Substitutions in a nanobody designed against dihydrofolate reductase

The target is a bacterial dihydrofolate reductase: MTTSKKPRLTLVAAMAANRTIGIENRLPWRLPEDLKHFKAVTLGKPVVMGRKTWDSIGRPLPGRRNIVVTRQQGWRAEGAEAAHSLDEALALAGDVEEVCLIGGAELYRQAMARADKLCLTEIAQPFDGDAHFPAFAAEDWREAAREAAVGAGGLAYAFVEYLRR

The starting nanobody, numbered sequentially along its chain, is: EVQLVESGGGLVQAGGSLRLFCAASGFTIGPYFMAWLRQAPGKRREWVAMIDADGSTYYADSVKDRFTISRDNAKNTVSLQMNSLKPEDTAIYFCAADENDDAVRGLNFAHWGQGTQVTVSS

Structure prediction before any mutation:
Amino acid sequence: MTTSKKPRLTLVAAMAANRTIGIENRLPWRLPEDLKHFKAVTLGKPVVMGRKTWDSIGRPLPGRRNIVVTRQQGWRAEGAEAAHSLDEALALAGDVEEVCLIGGAELYRQAMARADKLCLTEIAQPFDGDAHFPAFAAEDWREAAREAAVGAGGLAYAFVEYLRR
Amino acid sequence: EVQLVESGGGLVQAGGSLRLFCAASGFTIGPYFMAWLRQAPGKRREWVAMIDADGSTYYADSVKDRFTISRDNAKNTVSLQMNSLKPEDTAIYFCAADENDDAVRGLNFAHWGQGTQVTVSS
Repeated sequence: MTTSKKPRLTLVAAMAANRTIGIENRLPWRLPEDLKHFKAVTLGKPVVMGRKTWDSIGRPLPGRRNIVVTRQQGWRAEGAEAAHSLDEALALAGDVEEVCLIGGAELYRQAMARADKLCLTEIAQPFDGDAHFPAFAAEDWREAAREAAVGAGGLAYAFVEYLRR
Repeated sequence: EVQLVESGGGLVQAGGSLRLFCAASGFTIGPYFMAWLRQAPGKRREWVAMIDADGSTYYADSVKDRFTISRDNAKNTVSLQMNSLKPEDTAIYFCAADENDDAVRGLNFAHWGQGTQVTVSS
């Protein structure tokens, strides 16, 4: 295909008030509303992830092209496309409207300068963790949407979209 | 009351076999994505085997070709056949379930068993 339009890069994450996104390859909270939201946001779109994130999932996320960024030459996995940089991953995604980057912490950090949109679930309390979403400034990002709710388990959160200013 | 109860753990010699069972009550497993996970002493919890509602199966590289996950929707059970066991398979094994097959991401399953100990001696 010869369309020249670059895909939008959207970072998709759930984070605590202190920006925790995980601990020991798991989420420190239980929020089924966010699992449903994550699937709705990403389904039918290419997802880009680091190899550590791929290893923790252990299989392709269904209904989505799975692109894995790794420095390992010759790395491959059934159901995944390998890339050696974020640029290569975006090129592999090809002629699509949107690419969703789904972690981990280092890849979010690398991608922040390139991202067009942040699709965040902001959990209204802190959680201890060993992985964090990178800090970002309000002067660089405009809040375009916010939907606040309380989960079935009592956990307050909001689905928030930020667009690059 | 929703429960997952694991059984079949124990002590086994390296090279041996064990079969784990997970019995569900309070819900039917038919529409559920089911998984076995394990946690060795001092290690992170990790997935081992997964089975979709349609019967598709997935295995961690470390257990592929040695372990087999299966489901019996009529008996409301999931099992894990573990062959050619190694000392590094020593862990507590957990059964987990969620209707959303993205739950493996972050190990955020709705239902967990309490686990069953598997010890593989050399």

All structures and effects on binding described here come from computational prediction rather than laboratory measurement.

In round 1, D101R is predicted to be detrimental to binding. Asp101, in the binder's CDR3 loop, forms salt bridges with target Lys39 and Arg59, and its backbone hydrogen bonds to Arg59. With arginine there, the complex cannot be modelled reliably, plausibly because a positive charge now faces positive neighbours. The starting design remains the incumbent, the best design so far and the basis for the next substitution.

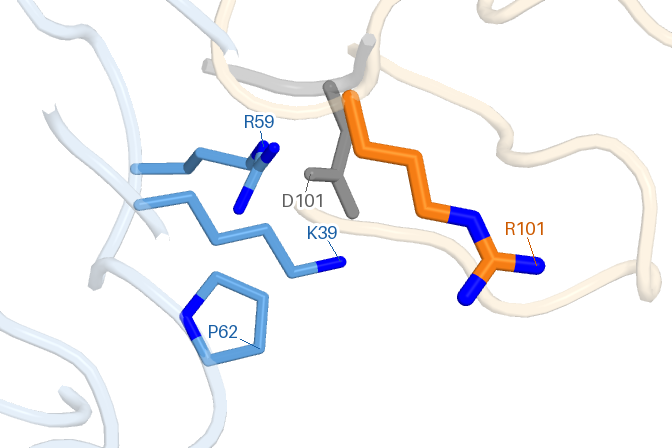
D101R beside target Lys39, Arg59 and Pro62, with the old side chain in gray, the new one in orange and target residues in blue. Dashes in these pictures mark polar contacts in a single prediction; the text follows the consensus of the predictions, so the two can differ.

Upon A110D in round 2, the complex is predicted to form far less readily. Ala110 of CDR3 only grazes target Arg30, and the variant has no dependable placement. An acid near an arginine might look attractive, but proximity does not guarantee a salt bridge. So slight a contact does not explain so large a loss, and alanine stays.

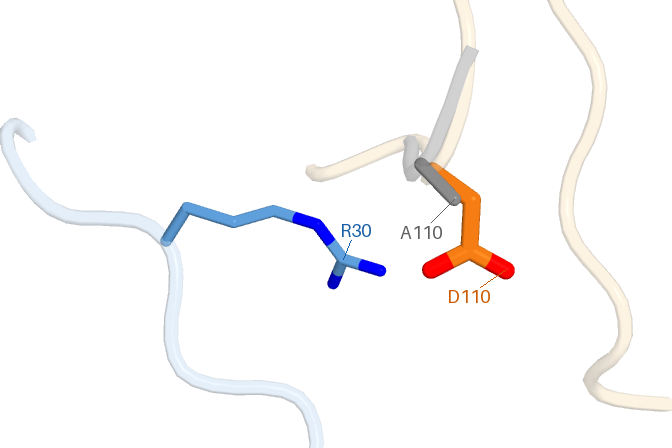
A110D near target Arg30, with the variant laid onto the earlier design's pose.

When introduced in round 3, N108Q improves predicted binding. Asn108 of CDR3 rests against target Leu27 and Arg30, with a hydrogen bond from its backbone to Arg30. Gln108 keeps Leu27 and, in this model, exchanges the Arg30 contacts for target Leu35. Its extra methylene probably helps it span the two leucines while retaining a polar tip. This variant becomes the incumbent.

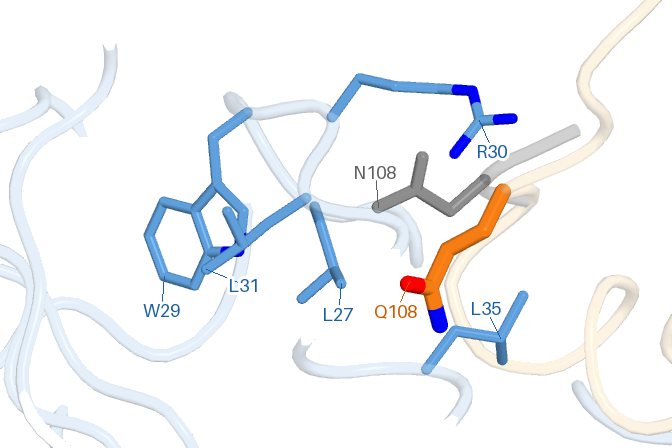
N108Q among target Leu27, Trp29, Arg30, Leu31 and Leu35.

Round 4 repeats A110D, now alongside Gln108. If it goes ahead, the incumbent is expected to be much the better binder. Binder Ala110 again makes only glancing contact with target Arg30, and again the variant cannot be placed with confidence. The cause remains unclear, but the penalty appears with either side chain at binder position 108.

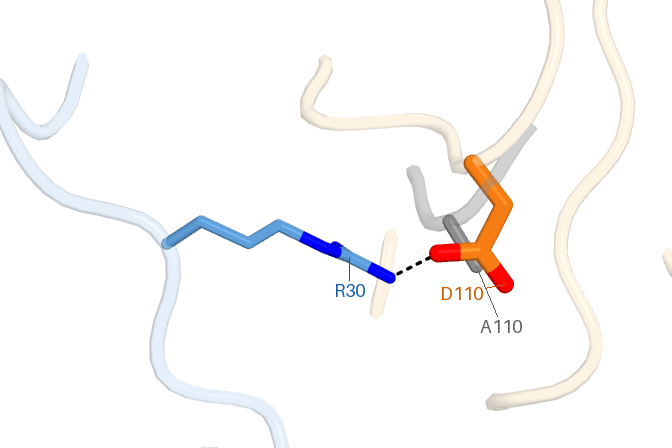
A110D next to target Arg30.

Round 5 sets N100Q against the incumbent, and the variant is predicted to bind far more weakly. Asn100 of CDR3 lies against Leu35 on a target helix, whereas Gln100 yields no trustworthy arrangement of the complex. The same lengthening that helps at position 108 may be hard to accommodate here, so asparagine is retained.

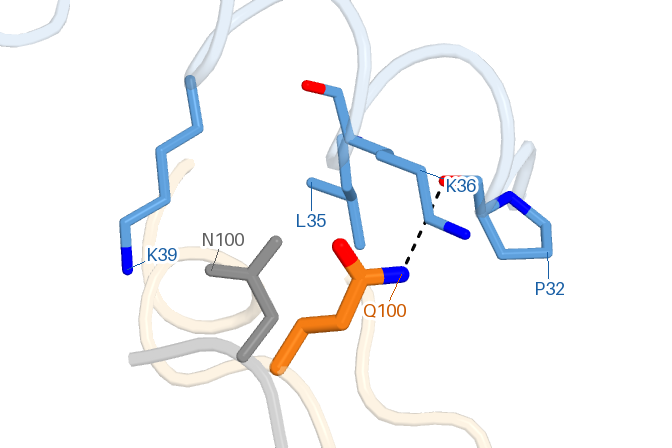
N100Q with target Pro32, Leu35, Lys36 and Lys39.

Applied to the incumbent in round 6, D101I is predicted to be strongly detrimental. Binder Asp101 pairs with target Lys39 and Arg59 and also touches Pro62. Isoleucine could in principle suit a proline ring, but it offers nothing to the charged groups, which may be why no convincing complex emerges. The substitution is dropped.

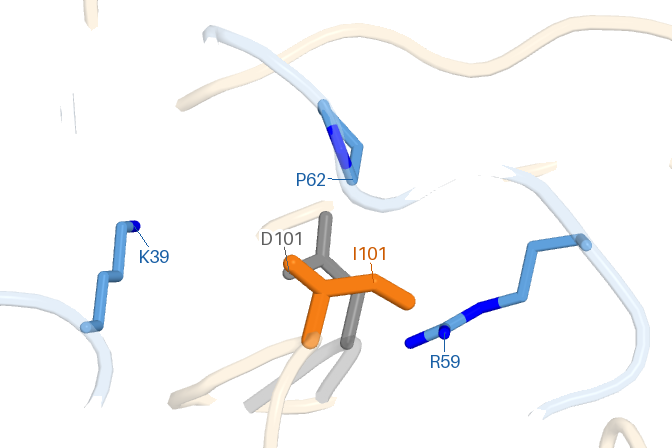
D101I beside target Lys39, Arg59 and Pro62.

Upon D101E in round 7, the complex is predicted to form far more readily. Binder Glu101 keeps the salt bridge to target Lys39 and the contact with Pro62, but gives up both the salt bridge and the backbone hydrogen bond to Arg59. That arginine now hydrogen bonds with Tyr58 of the binder's CDR2. Meanwhile, binder Phe33 eases away from Arg59, and binder Asp102 from Lys39.

Taken with the arginine and isoleucine variants, this suggests that position 101 needs a negative charge, and that the longer acid serves Lys39 while freeing Arg59 to engage CDR2. The new incumbent carries D101E and N108Q.

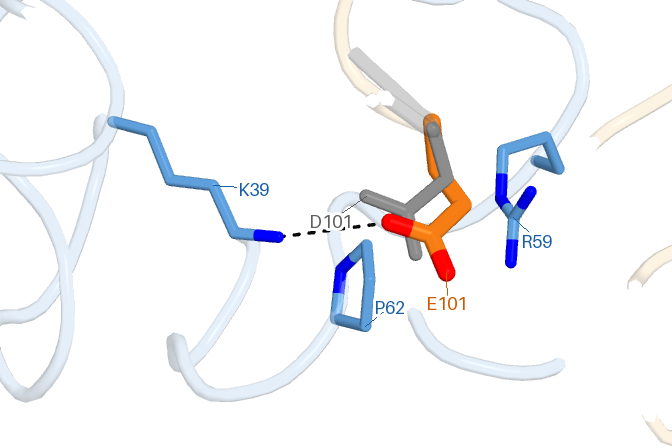
D101E beside target Lys39, Arg59 and Pro62.

When introduced in round 8, N100D greatly impairs predicted binding. Binder Asp100 touches target Leu35 just as asparagine does, and new contacts even appear: binder Phe33 meets target Arg59, binder Arg105 meets target Leu61, and binder Asp98 forms a salt bridge with target Arg30. These do not account for the loss. One possibility is the cost of stripping water from a charge beside a leucine. Asn100 stays.

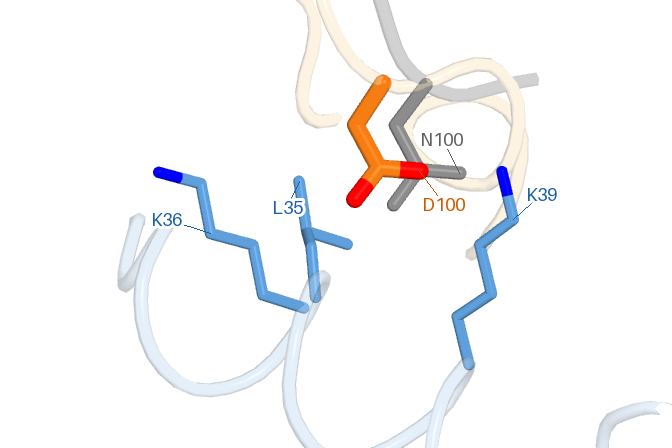
N100D with target Leu35, Lys36 and Lys39.

If G106H goes ahead in round 9, the incumbent is expected to be the better binder. Gly106 of CDR3 shares a hydrogen bond with target Leu27, main chain to main chain. His106 loses that bond and instead leans on target Arg26 and Leu27, while binder Phe33 returns to target Arg59. The added contact apparently does not repay the lost bond, and glycine is kept.

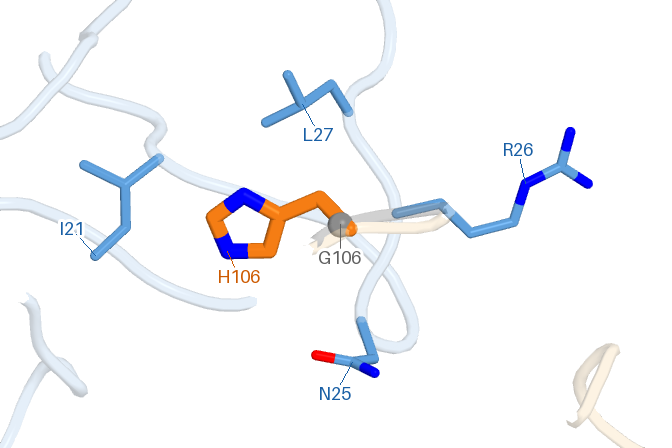
G106H near target Ile21, Asn25, Arg26 and Leu27.

Round 10 compares G106I with the incumbent, and the variant is predicted to bind far more weakly. Where binder Gly106 bonds to the backbone of target Leu27, isoleucine leaves no reliable model to inspect. Branching at the beta carbon restricts a backbone, so isoleucine may prevent a loop shape that glycine adopts easily.

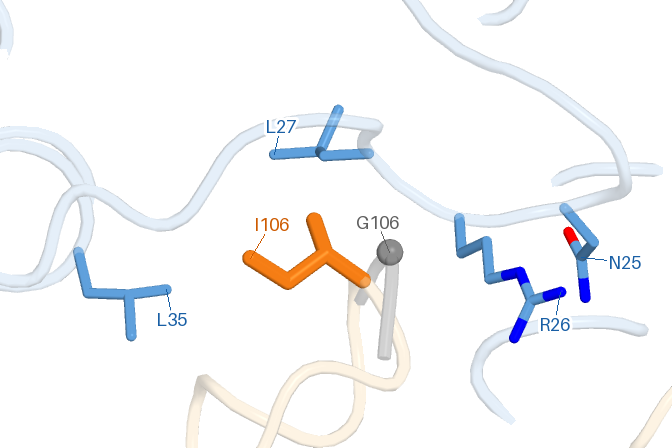
G106I near target Asn25, Arg26, Leu27 and Leu35.

Applied in round 11, F33Q is predicted to be highly detrimental to binding. Phe33 of CDR1 only brushes target Arg59, as does its replacement, yet the nanobody shifts on the target. Framework Trp47 loses its hydrogen bond to the backbone of target Asp55 and its contact with target Ile57, and binder Tyr58 loses its hydrogen bond to Arg59. The aromatic ring, which is retained, may therefore matter mainly by supporting the surrounding binding surface.

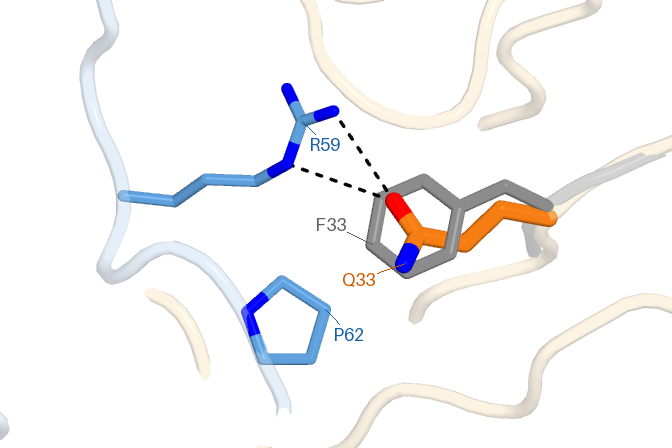
F33Q near target Arg59 and Pro62, with the old binder laid onto the new pose.

Upon G106N in round 12, the complex is predicted to form much less readily. Like histidine, binder Asn106 touches target Arg26 and Leu27 but lacks the backbone bond to Leu27. Binder Phe33 gains contact with target Arg59 and binder Asp98 pairs with target Arg30, without rescuing the variant. A small polar side chain probably offers too little surface to replace what glycine provides.

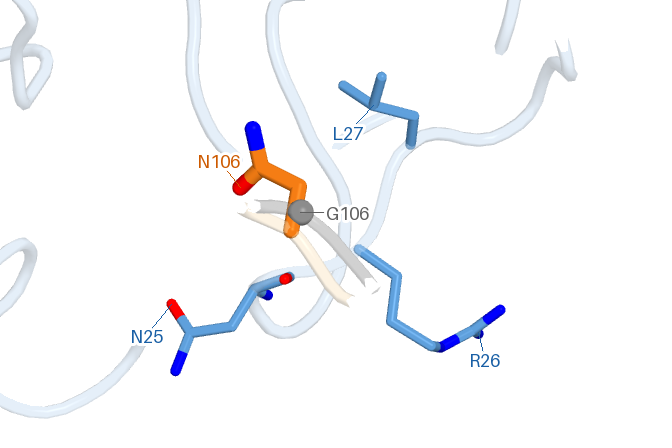
G106N near target Asn25, Arg26 and Leu27.

When introduced in round 13, R105T severely impairs modelled binding. Arg105 of CDR3 lies along target Phe38 and Ile57 and hydrogen bonds to the backbone of target Ile102. Threonine retains only Ile57. At target Arg59, contact with binder Phe33 returns and the hydrogen bond with binder Tyr58 disappears. Arginine stays, and seems to suit this site because its long stem covers hydrophobic residues while its tip reaches a backbone acceptor.

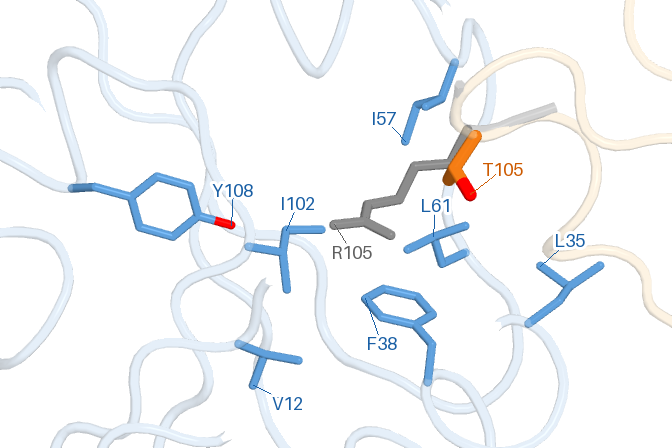
R105T among target Val12, Leu35, Phe38, Ile57, Leu61, Ile102 and Tyr108.

If A103M goes ahead in round 14, the incumbent is expected to be by far the better binder. Ala103 of CDR3 makes marginal contact with target Leu35, and the methionine variant finds no well-supported position on the target. A light contact need not mean spare room: the larger side chain may crowd the target or the loop itself.

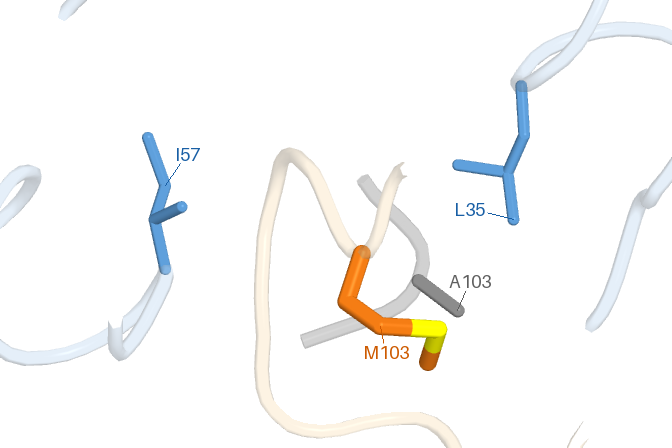
A103M with target Leu35 and Ile57.

Round 15 sets G106Y against the incumbent, and the two are predicted to bind about equally well. Binder Tyr106 gives up the backbone bond to target Leu27 but spreads across Asn25, Arg26 and Leu27. Binder Phe33 regains target Arg59, as it does with histidine and asparagine. Unlike those side chains, tyrosine reaches Asn25, and its broader coverage may just offset the lost bond. With no clear gain, Gly106 stays.

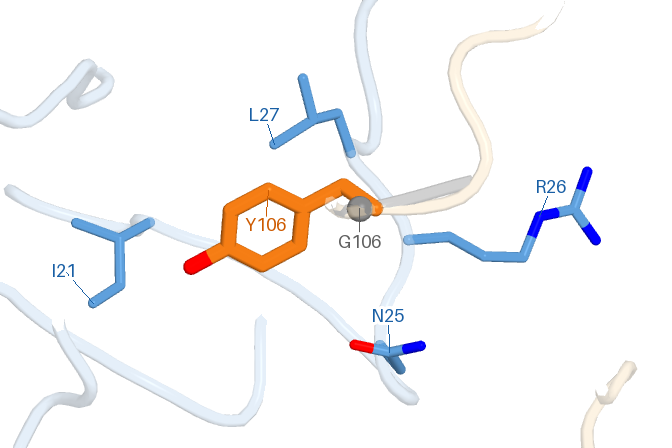
G106Y near target Ile21, Asn25, Arg26 and Leu27.

Applied in round 16, Q108I is predicted to be strongly detrimental. In the incumbent's model, binder Gln108 touches target Leu27 and Leu35 and shows the backbone hydrogen bond to target Arg30 seen earlier with asparagine. Ile108 keeps both leucines but lacks that bond, while binder Phe33 meets target Arg59. The bond alone is an unlikely explanation, since glutamine wins round 3 without it. A long, unbranched side chain may simply fit better than a shorter or branched one.

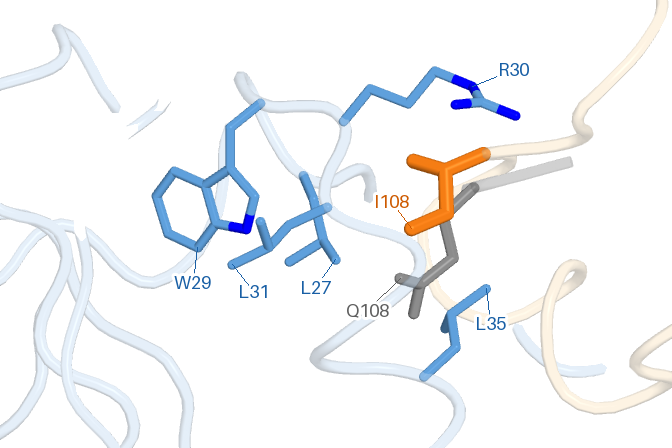
Q108I among target Leu27, Trp29, Arg30, Leu31 and Leu35.

The best design overall is the incumbent from round 7, carrying D101E and N108Q. It is predicted to bind far better than the starting nanobody, although confidence in its modelled interface is only moderate.

Its sequence is: EVQLVESGGGLVQAGGSLRLFCAASGFTIGPYFMAWLRQAPGKRREWVAMIDADGSTYYADSVKDRFTISRDNAKNTVSLQMNSLKPEDTAIYFCAADENEDAVRGLQFAHWGQGTQVTVSS

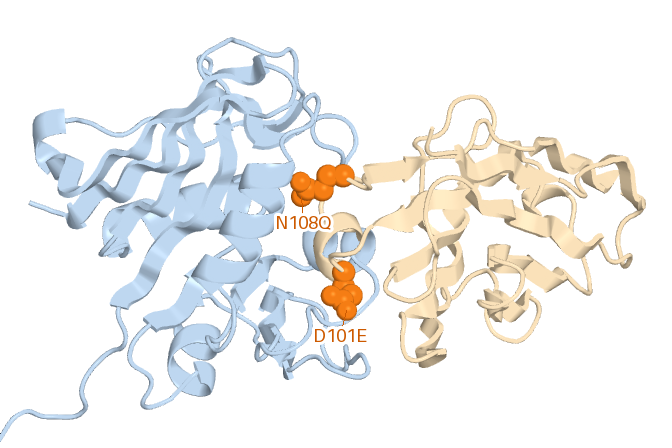
The whole final complex, with the target in pale blue, the binder in pale orange and the side chains introduced by D101E and N108Q as orange spheres.

Against this target, the predictions favor a CDR3 that covers hydrophobic residues and places acids precisely against the basic ones nearby. Binder Glu101 pairs with target Lys39, and binder Asp102 with target Arg64. A long arginine at binder position 105 reaches target Phe38, Ile57 and the Ile102 backbone. Neutral amides are favored against target Leu35, asparagine at binder position 100 and glutamine at 108. Glycine at 106 preserves the backbone bond to target Leu27, with tyrosine the only tested replacement that matches it.

Outside CDR3, binder Met50, Asp52 and Tyr58 gather around target Arg59, and framework Trp47 engages target Asp55, Ile57 and Gly58, though no substitution tests these positions. The predictions also favor keeping binder Phe33, Ala103 and Ala110 despite their light contacts. They disfavor removing the acid at 101, adding one at 100 or 110, enlarging 100 or 103, and placing beta-branched side chains at 105, 106 or 108.